# Reading an antibody interface on threonine dehydratase

A tyrosine stood in the middle of our site, on a strand between an arginine-bearing neighbor strand and a helix carrying a tryptophan. It belonged to threonine dehydratase from Bacillus solimangrovi, possibly shown here as a single domain. Our binder was an antibody Fv.

Target: MEYSLNCKNSALPCQVIVDEDNGRFMLRNADTSGEYFNSLEQMVLWIQENWHNEDFHDPAEFQQMCKALKGAVHL

Starting design: VH: EVQLVESGGGLVQPGGSLRLSCAASEISIKNLGMRWVRQAPGKGLEWVSDINYFSDAWYADSVKGRFSISRDNSKNTMYLQMSDLRAEDTAVYYCARGGLVGPNGKEVWGQGTTVTVSS VL: DIQMTQSPASLSASVGDRVTISCQASQDIRNDLNWYQHKPGRAPKLLIFDASSLHTGVPSRFSGSGSGTHFTLTISSLQPEDIATYYCLQFYTFPLTFGGGTKVEIK

Predicted starting complex, target first:
């Protein structure tokens, strides 16, 4: 799964990469800095704390991504 | 300005232990991954360890089981606990912002601290 | 683990020369490769990220290309301040691995 979200005040998107087969859980902020995680669950927790609706031109797109990522967490 | 400052280097005997510190200023590390990289005399750069936001850690095979990376977000400081030190661990140790090193992300490194393992 | 092989290990060139440094990955790393410049007594400096993107403040004479397993760093017109050792780093997966470095000298 890969997502690209248009952020306010940046020409560059936020990006999310979920590659479970290779254990790659990564994201990039609009300043292109990024983070890795051990799991999708950790990535979702990080996004919830650090990304907010007001960061995005389309908050509904952001919420739809968050819902899709949470639905993919296997608990 | 954003700075990382390493400390705790020195001379230590083989089999000894040492704890390195990396103090950050003008940037909070609590939401960031952090990294240690070293360079032995006459050698290239070698990745040592990363720690993420949740304190999960990754290590180079050469240091697994001997080194432990940790963070104290209340002190805005990262640590590298080195145990069972060997001559090949002699190097300059740099701390740096970890994670995916983004193009405009505040690329920041410390100036390094020297560890010398010698009898 | 992913092995990164840099070549040449060292080179000498004149001011104004075009310099090319290569980096080979032992497996496909897509474009998850950075180039660093390292001068003695200083911290490493990011030049190129994601194989080909120029980091902020880096002179335009530096460029990167490649994807998959073969990557190059090019200095279009070598300057005296470019004397350094250059490293590639893959960040596709842990453990992260540097290339062995390429030492660039004048003359």
């Amino acid at each position: 799964m890969e997502y690209s979200l248009n952020c306010k005040n940046s020409a560059l998107p936020c990006q999310v990469i979920v590659d479970e087969d290779n254990g790659r859980f990564m994201l990039r902020n609009a300043d292109t800095s990024g983070e890795y995680f051990n799991s999708l669950e950790q990535m979702v927790l990080w996004i919830q704390e650090n990304w907010h609706n007001e960061d995005f031109h389309d908050p509904a797109e952001f919420q739809q991504m968050c819902k899709a990522l949470k639905g993919a967490v296997h608990l | 300005e954003v700075q990382l400052v390493e400390s705790g280097g020195g001379l230590v005997q083989p089999g000894g232990s040492l704890r390195l510190s990396c103090a950050a200023s003008e940037i909070s590390i609590k939401n960031l991954g952090m990294r240690w990289v070293r360079q032995a005399p006459g050698k290239g750069l070698e990745w040592v360890s990363d720690i993420n936001y949740f304190s999960d850690a990754w290590y180079a095979d050469s240091v697994k089981g001997r080194f432990s990376i940790s963070r104290d977000n209340s002190k805005n400081t990262m640590y590298l606990q080195m145990s069972d030190l060997r001559a090949e661990d002699t190097a300059v140790y740099y701390c740096a912002r970890g994670g995916l090193v983004g193009p405009n992300g505040k690329e920041v490194w410390g100036q390094g601290t020297t560890v010398t393992v010698s009898s | 683990d992913i092995q990164m092989t840099q070549s040449p290990a060292s080179l000498s060139a004149s001011v104004g020369d075009r310099v090319t440094i290569s980096c080979q990955a032992s497996q496909d790393i897509r474009n998850d490769l950075n180039w660093y410049q390292h001068k003695p007594g200083r911290a490493p400096k990011l030049l190129i990220f994601d194989a080909s993107s120029l980091h902020t403040g880096v002179p335009s004479r530096f460029s990167g290309s490649g994807s998959g397993t073969h990557f190059t760093l090019t200095i279009s017109s070598l300057q005296p301040e470019d004397i350094a050792t250059y490293y590639c780093l893959q960040f596709y997966t842990f453990p992260l691995t540097f290339g062995g470095g390429t030492k660039v000298e004048i003359k």

Every structure and outcome you will meet was computed, and no affinity was measured. Numbering ran sequentially along each chain. Binder residues carry VH or VL, and bare ones, like that tyrosine, Y36, are the target's. Each variant was built on, and compared with, the best design so far, which I call the template.

## VH G33D + VH Y53F

Applied to the template, VH G33D + VH Y53F was predicted to disfavor binding. The backbone of VH G33 had hydrogen-bonded to E35, while VH Y53 had rested on W46 and hydrogen-bonded to E49. The variant could not be placed reliably. Aspartate may have repelled E35, and phenylalanine lacked the hydroxyl for E49, but we could not separate those effects. The template stayed.

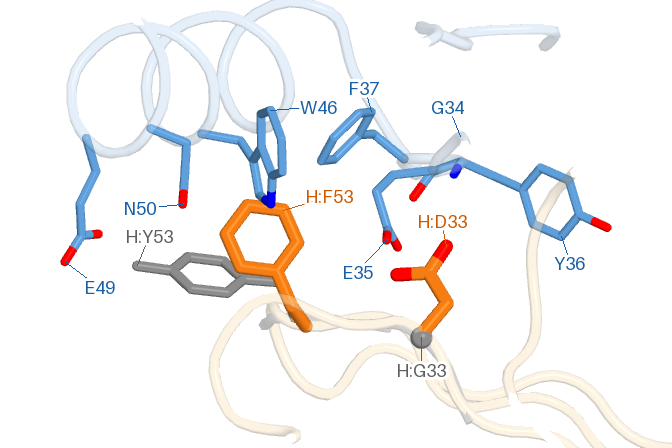
VH G33D + VH Y53F laid onto the earlier pose near E35, W46 and E49, with old side chains gray, new ones orange and target residues blue. Here and below, any dashes link polar atoms that lie close in one sampled model; the text counts only contacts that most of the models share.

## VH D56T

For this binder, VH D56T helped predicted binding greatly. In CDR-H2, aspartate had packed against N38 and hydrogen-bonded to both N38 and Q42. Threonine kept the packing and the Q42 bond. VH N52 gained a bond to Q42, while VH G33 lost its bond to E35. Perhaps a neutral side chain suited this acidic target better. This variant became the template.

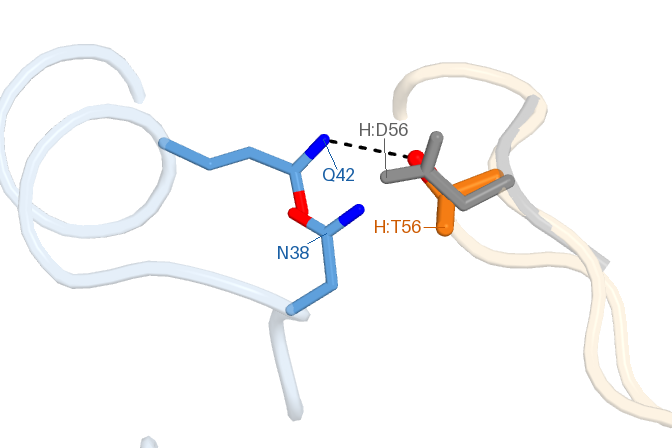
VH D56T beside N38 and Q42.

## VH G102L + VL D50P

With VH G102L + VL D50P in place, the model suggested weaker binding. In CDR-H3, leucine traded glycine's backbone bond to T32 for packing on S33. In CDR-L2, proline gave up the salt bridge to R28. The pose moved, VL D32 picked up R28, and VH P103 left T32. Either substitution could have been responsible, and neither was kept.

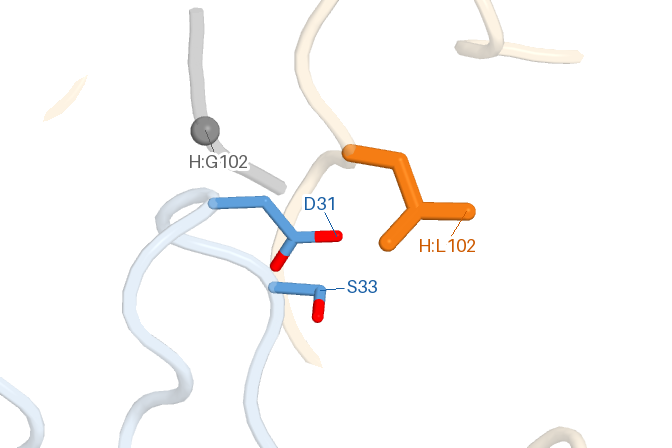
VH G102L near D31 and S33, with the old binder laid onto the new pose.

## VH F54L + VH N104Q

Introduced into the template, VH F54L + VH N104Q produced a large loss in predicted binding. VH F54 had lain across F37, Q42, L45 and W46, whereas leucine reached only Q42. VH 104 merely grazed D31 in either form. The binder shifted, gaining bonds through VH N31 but losing those from VH N52 to Y36 and VH Y53 to E49. I suspected the missing ring, although the pair left that unproven. We kept the template.

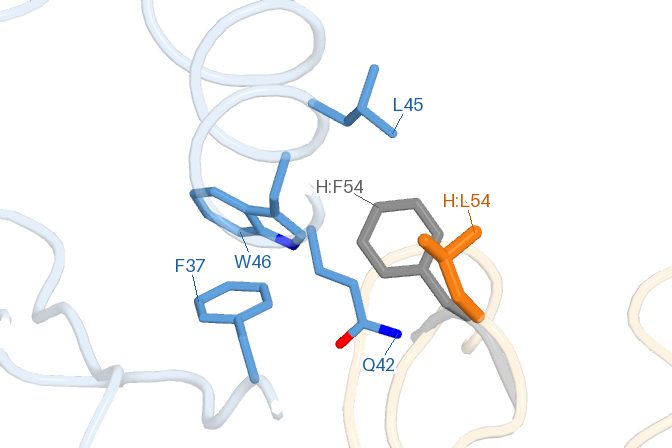
VH F54L against F37, Q42, L45 and W46.

## VH R35F

Applied to the template, VH R35F strongly disfavored binding in the prediction. This CDR-H1 arginine had only brushed Y36, and phenylalanine made no lasting contact. But look at CDR-H3: VH L100 lost its packing on R28 and G34 and its backbone bond to G34. The arginine may therefore have supported that loop indirectly, and it stayed.

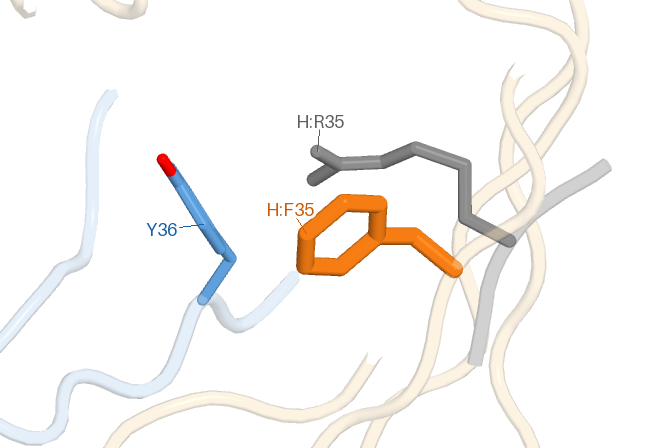
VH R35F near Y36.

## VH D50Y + VH L100S

For this binder, VH D50Y + VH L100S severely hindered predicted binding. VH D50 had made no stable contact, while tyrosine bonded to E35 and the Y36 backbone and packed on Y36. Serine, however, abandoned leucine's hold on R28 and G34 and only skimmed N29 and D31 as the pose changed. The new contacts apparently could not repay that loss, and the pair was dropped.

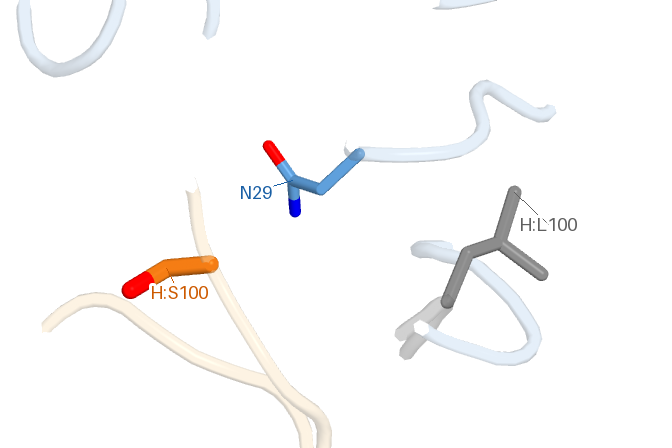
VH L100S near N29, with the old binder laid onto the new pose.

## VH N52Q + VL F94L

With VH N52Q + VL F94L in place, the modelled binding was much weaker. Asparagine had bridged the Y36 backbone and Q42, but the longer glutamine held only Q42. In CDR-L3, leucine hardly reached Y36, where phenylalanine had packed. VH F54 also slipped off F37 and W46, so the disturbance seemed to spread along CDR-H2. The template was unchanged.

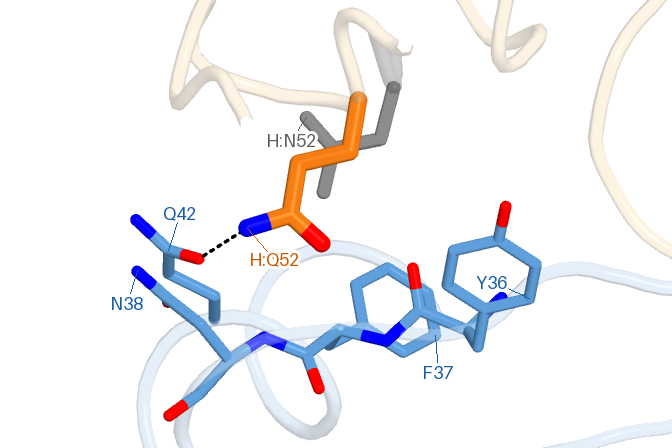
VH N52Q among Y36, F37, N38 and Q42.

## VL D32Y + VL F94L

Introduced into the template, VL D32Y + VL F94L produced a gain in predicted binding. In CDR-L1, tyrosine exchanged a salt bridge with R24 for packing on M26, a natural partner for an aromatic ring. VL Y92 gained a hydrogen bond to R24, and the positive VL R30 no longer crowded that arginine. This time VL L94 did pack on Y36, suggesting that its fit depended on its surroundings. Both substitutions entered the template, with the credit undivided.

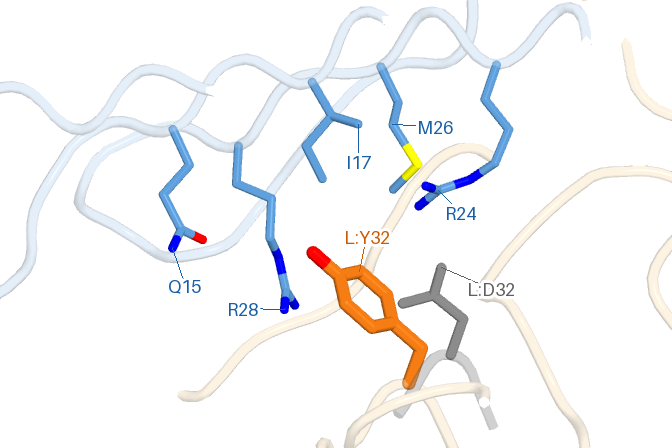
VL D32Y near R24, M26 and R28.

## VH L100H + VL L96F

Applied to the template, VH L100H + VL L96F was computed to disfavor binding heavily. VH L100 had nestled among M26, R28, G34, E35 and Y36, while VL L96 had lightly touched Y36. No trustworthy pose emerged. Histidine, like serine, may have been too polar here, though both had arrived with another substitution. Both leucines stayed.

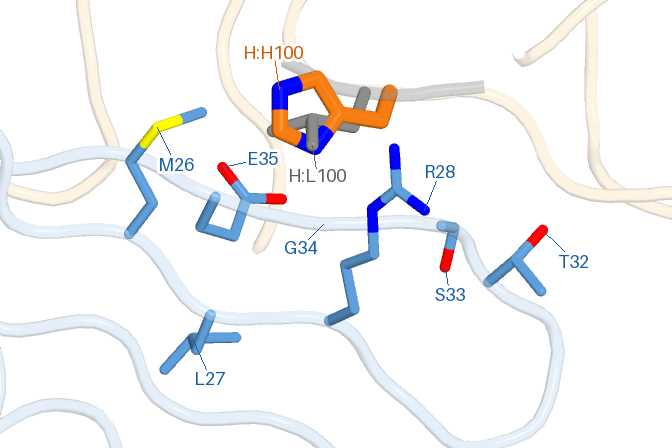
VH L100H among M26, R28, G34 and E35.

## VH G33A + VH R35K

For this binder, VH G33A + VH R35K sharply hindered predicted binding. The original residues had only grazed E35 and Y36, respectively, yet the variant found no dependable placement. Such faint contacts did not explain the result. Perhaps a methyl group was already too much, or lysine could not reproduce arginine's support. We set the pair aside.

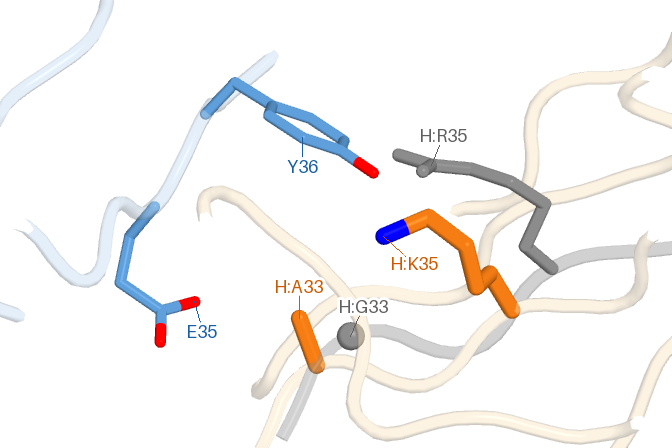
VH G33A + VH R35K near E35 and Y36.

## VH G33R

With VH G33R alone in place, the binder was expected to bind far worse. Glycine had sat at the edge of E35, and you might have imagined arginine forming a salt bridge. Instead, the pose was unresolved. Acidic, small and basic replacements had now all accompanied losses, which suggested a need for glycine's size or flexibility. It remained.

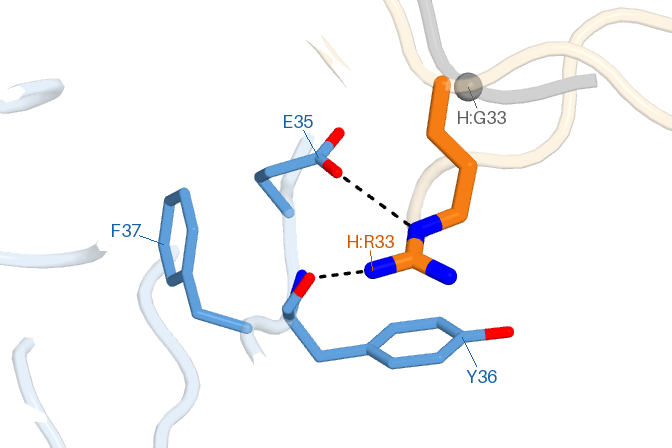
VH G33R near E35, Y36 and F37.

## VH F54Y

Introduced into the template, VH F54Y produced a steep loss in predicted binding. Phenylalanine had covered F37, Q42, L45 and W46, but tyrosine yielded no convincing complex. This largely nonpolar patch probably had no room or partner for a hydroxyl, just as leucine had seemed too small to cover it. Phenylalanine stayed.

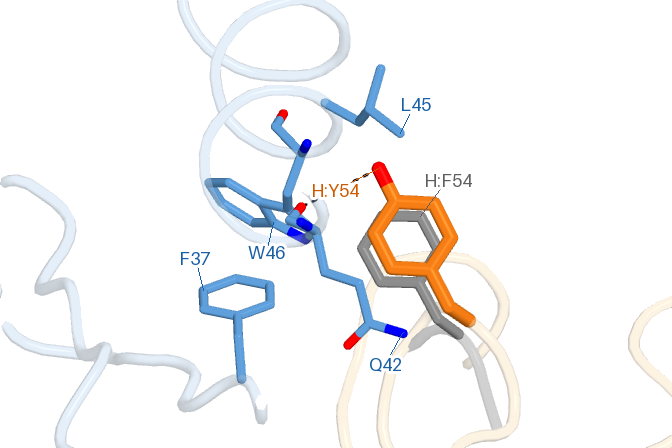
VH F54Y against F37, Q42, L45 and W46.

## VH F54Y + VH W58Y

Applied to the template, VH F54Y + VH W58Y was predicted to disfavor binding strongly. Beside the patch covered by VH F54, VH W58 had packed on Y36, F37 and N38. Again the pose was uncertain. Since VH F54Y had done as much alone, we learned only that VH W58Y did not rescue it. Neither was retained.

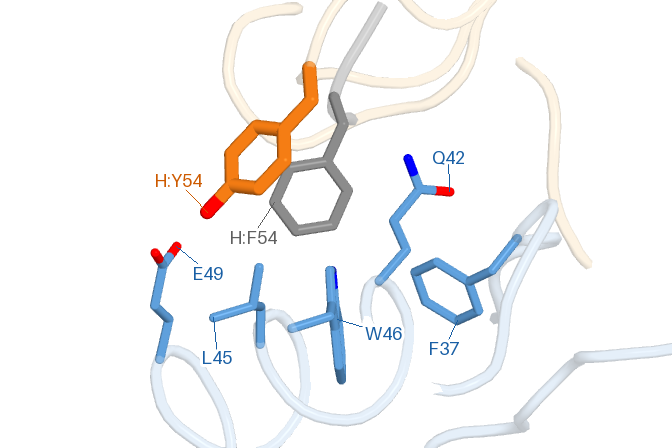
VH F54Y laid onto the earlier pose near F37, Q42, L45 and W46.

## VH G102P + VL R30H

For this binder, VH G102P + VL R30H helped predicted binding. Proline kept the backbone bond to T32 that leucine had lost earlier. VH V101 gained backbone bonds to T32 and S33 and packed on T32, while VH P103 left T32 and VH N104 left D31. Histidine surrendered the salt bridge to E2 without a steady replacement. Proline may have stiffened CDR-H3 in a useful shape, but it was never tested alone. The pair became the template.

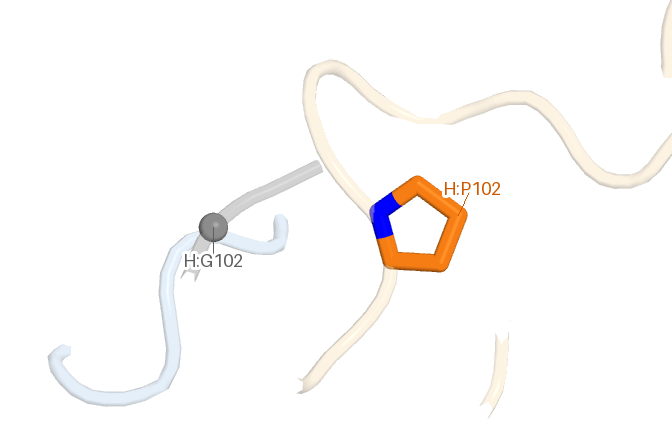
VH G102P with the old binder laid onto the new pose, and no target residue close enough to be drawn.

## VH T56D

With VH T56D in place, the model pointed to much weaker binding. Aspartate packed on N38 and bonded to Q42, just as threonine had, but VH N52 lost its own bond to Q42. This mirrored the earlier exchange and suggested that threonine worked partly through its neighbor. Threonine stayed.

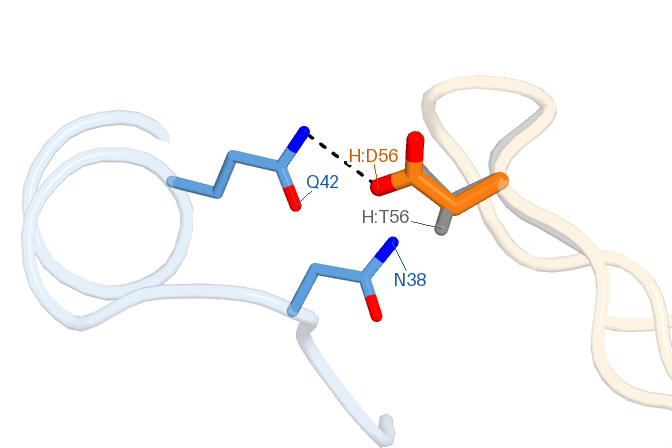
VH T56D beside N38 and Q42.

## What the target asked for

The best design carried VH D56T + VH G102P + VL R30H + VL D32Y + VL F94L. It had a confidently modelled interface and was predicted to bind far better than the start.

Final design: VH: EVQLVESGGGLVQPGGSLRLSCAASEISIKNLGMRWVRQAPGKGLEWVSDINYFSTAWYADSVKGRFSISRDNSKNTMYLQMSDLRAEDTAVYYCARGGLVPPNGKEVWGQGTTVTVSS VL: DIQMTQSPASLSASVGDRVTISCQASQDIHNYLNWYQHKPGRAPKLLIFDASSLHTGVPSRFSGSGSGTHFTLTISSLQPEDIATYYCLQFYTLPLTFGGGTKVEIK

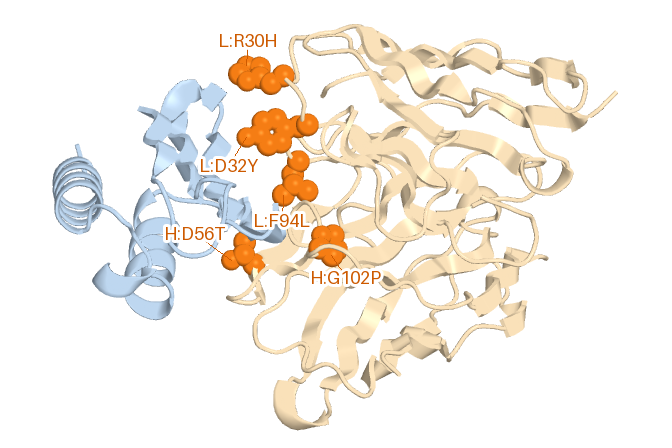
The final complex, with the target pale blue, the binder pale orange and side chains differing from the start as orange spheres.

So what did the predictions favor? Around the helix, they favored phenylalanine at VH 54 on the F37, L45 and W46 patch, with neutral, polar VH N52 and VH T56 sharing Q42. VH Y53 reached W46 and E49, and VH W58 covered Y36 through N38.

Along the strands, they favored nonpolar VH L100 between M26 and Y36, and CDR-H3 backbone bonds to T32, S33 and G34. VL Y32 on M26 and VL L94 on Y36 were favored together, as were VH P102 and VL H30. VL D50 supplied an acid for R28, and VL Y92 held R24.

The clearest things to avoid were aspartate at VH 56, a hydroxyl on the VH 54 ring and, probably, polar residues at VH 100. The predictions also favored leaving VH G33 and VH R35 alone, however little they seemed to touch.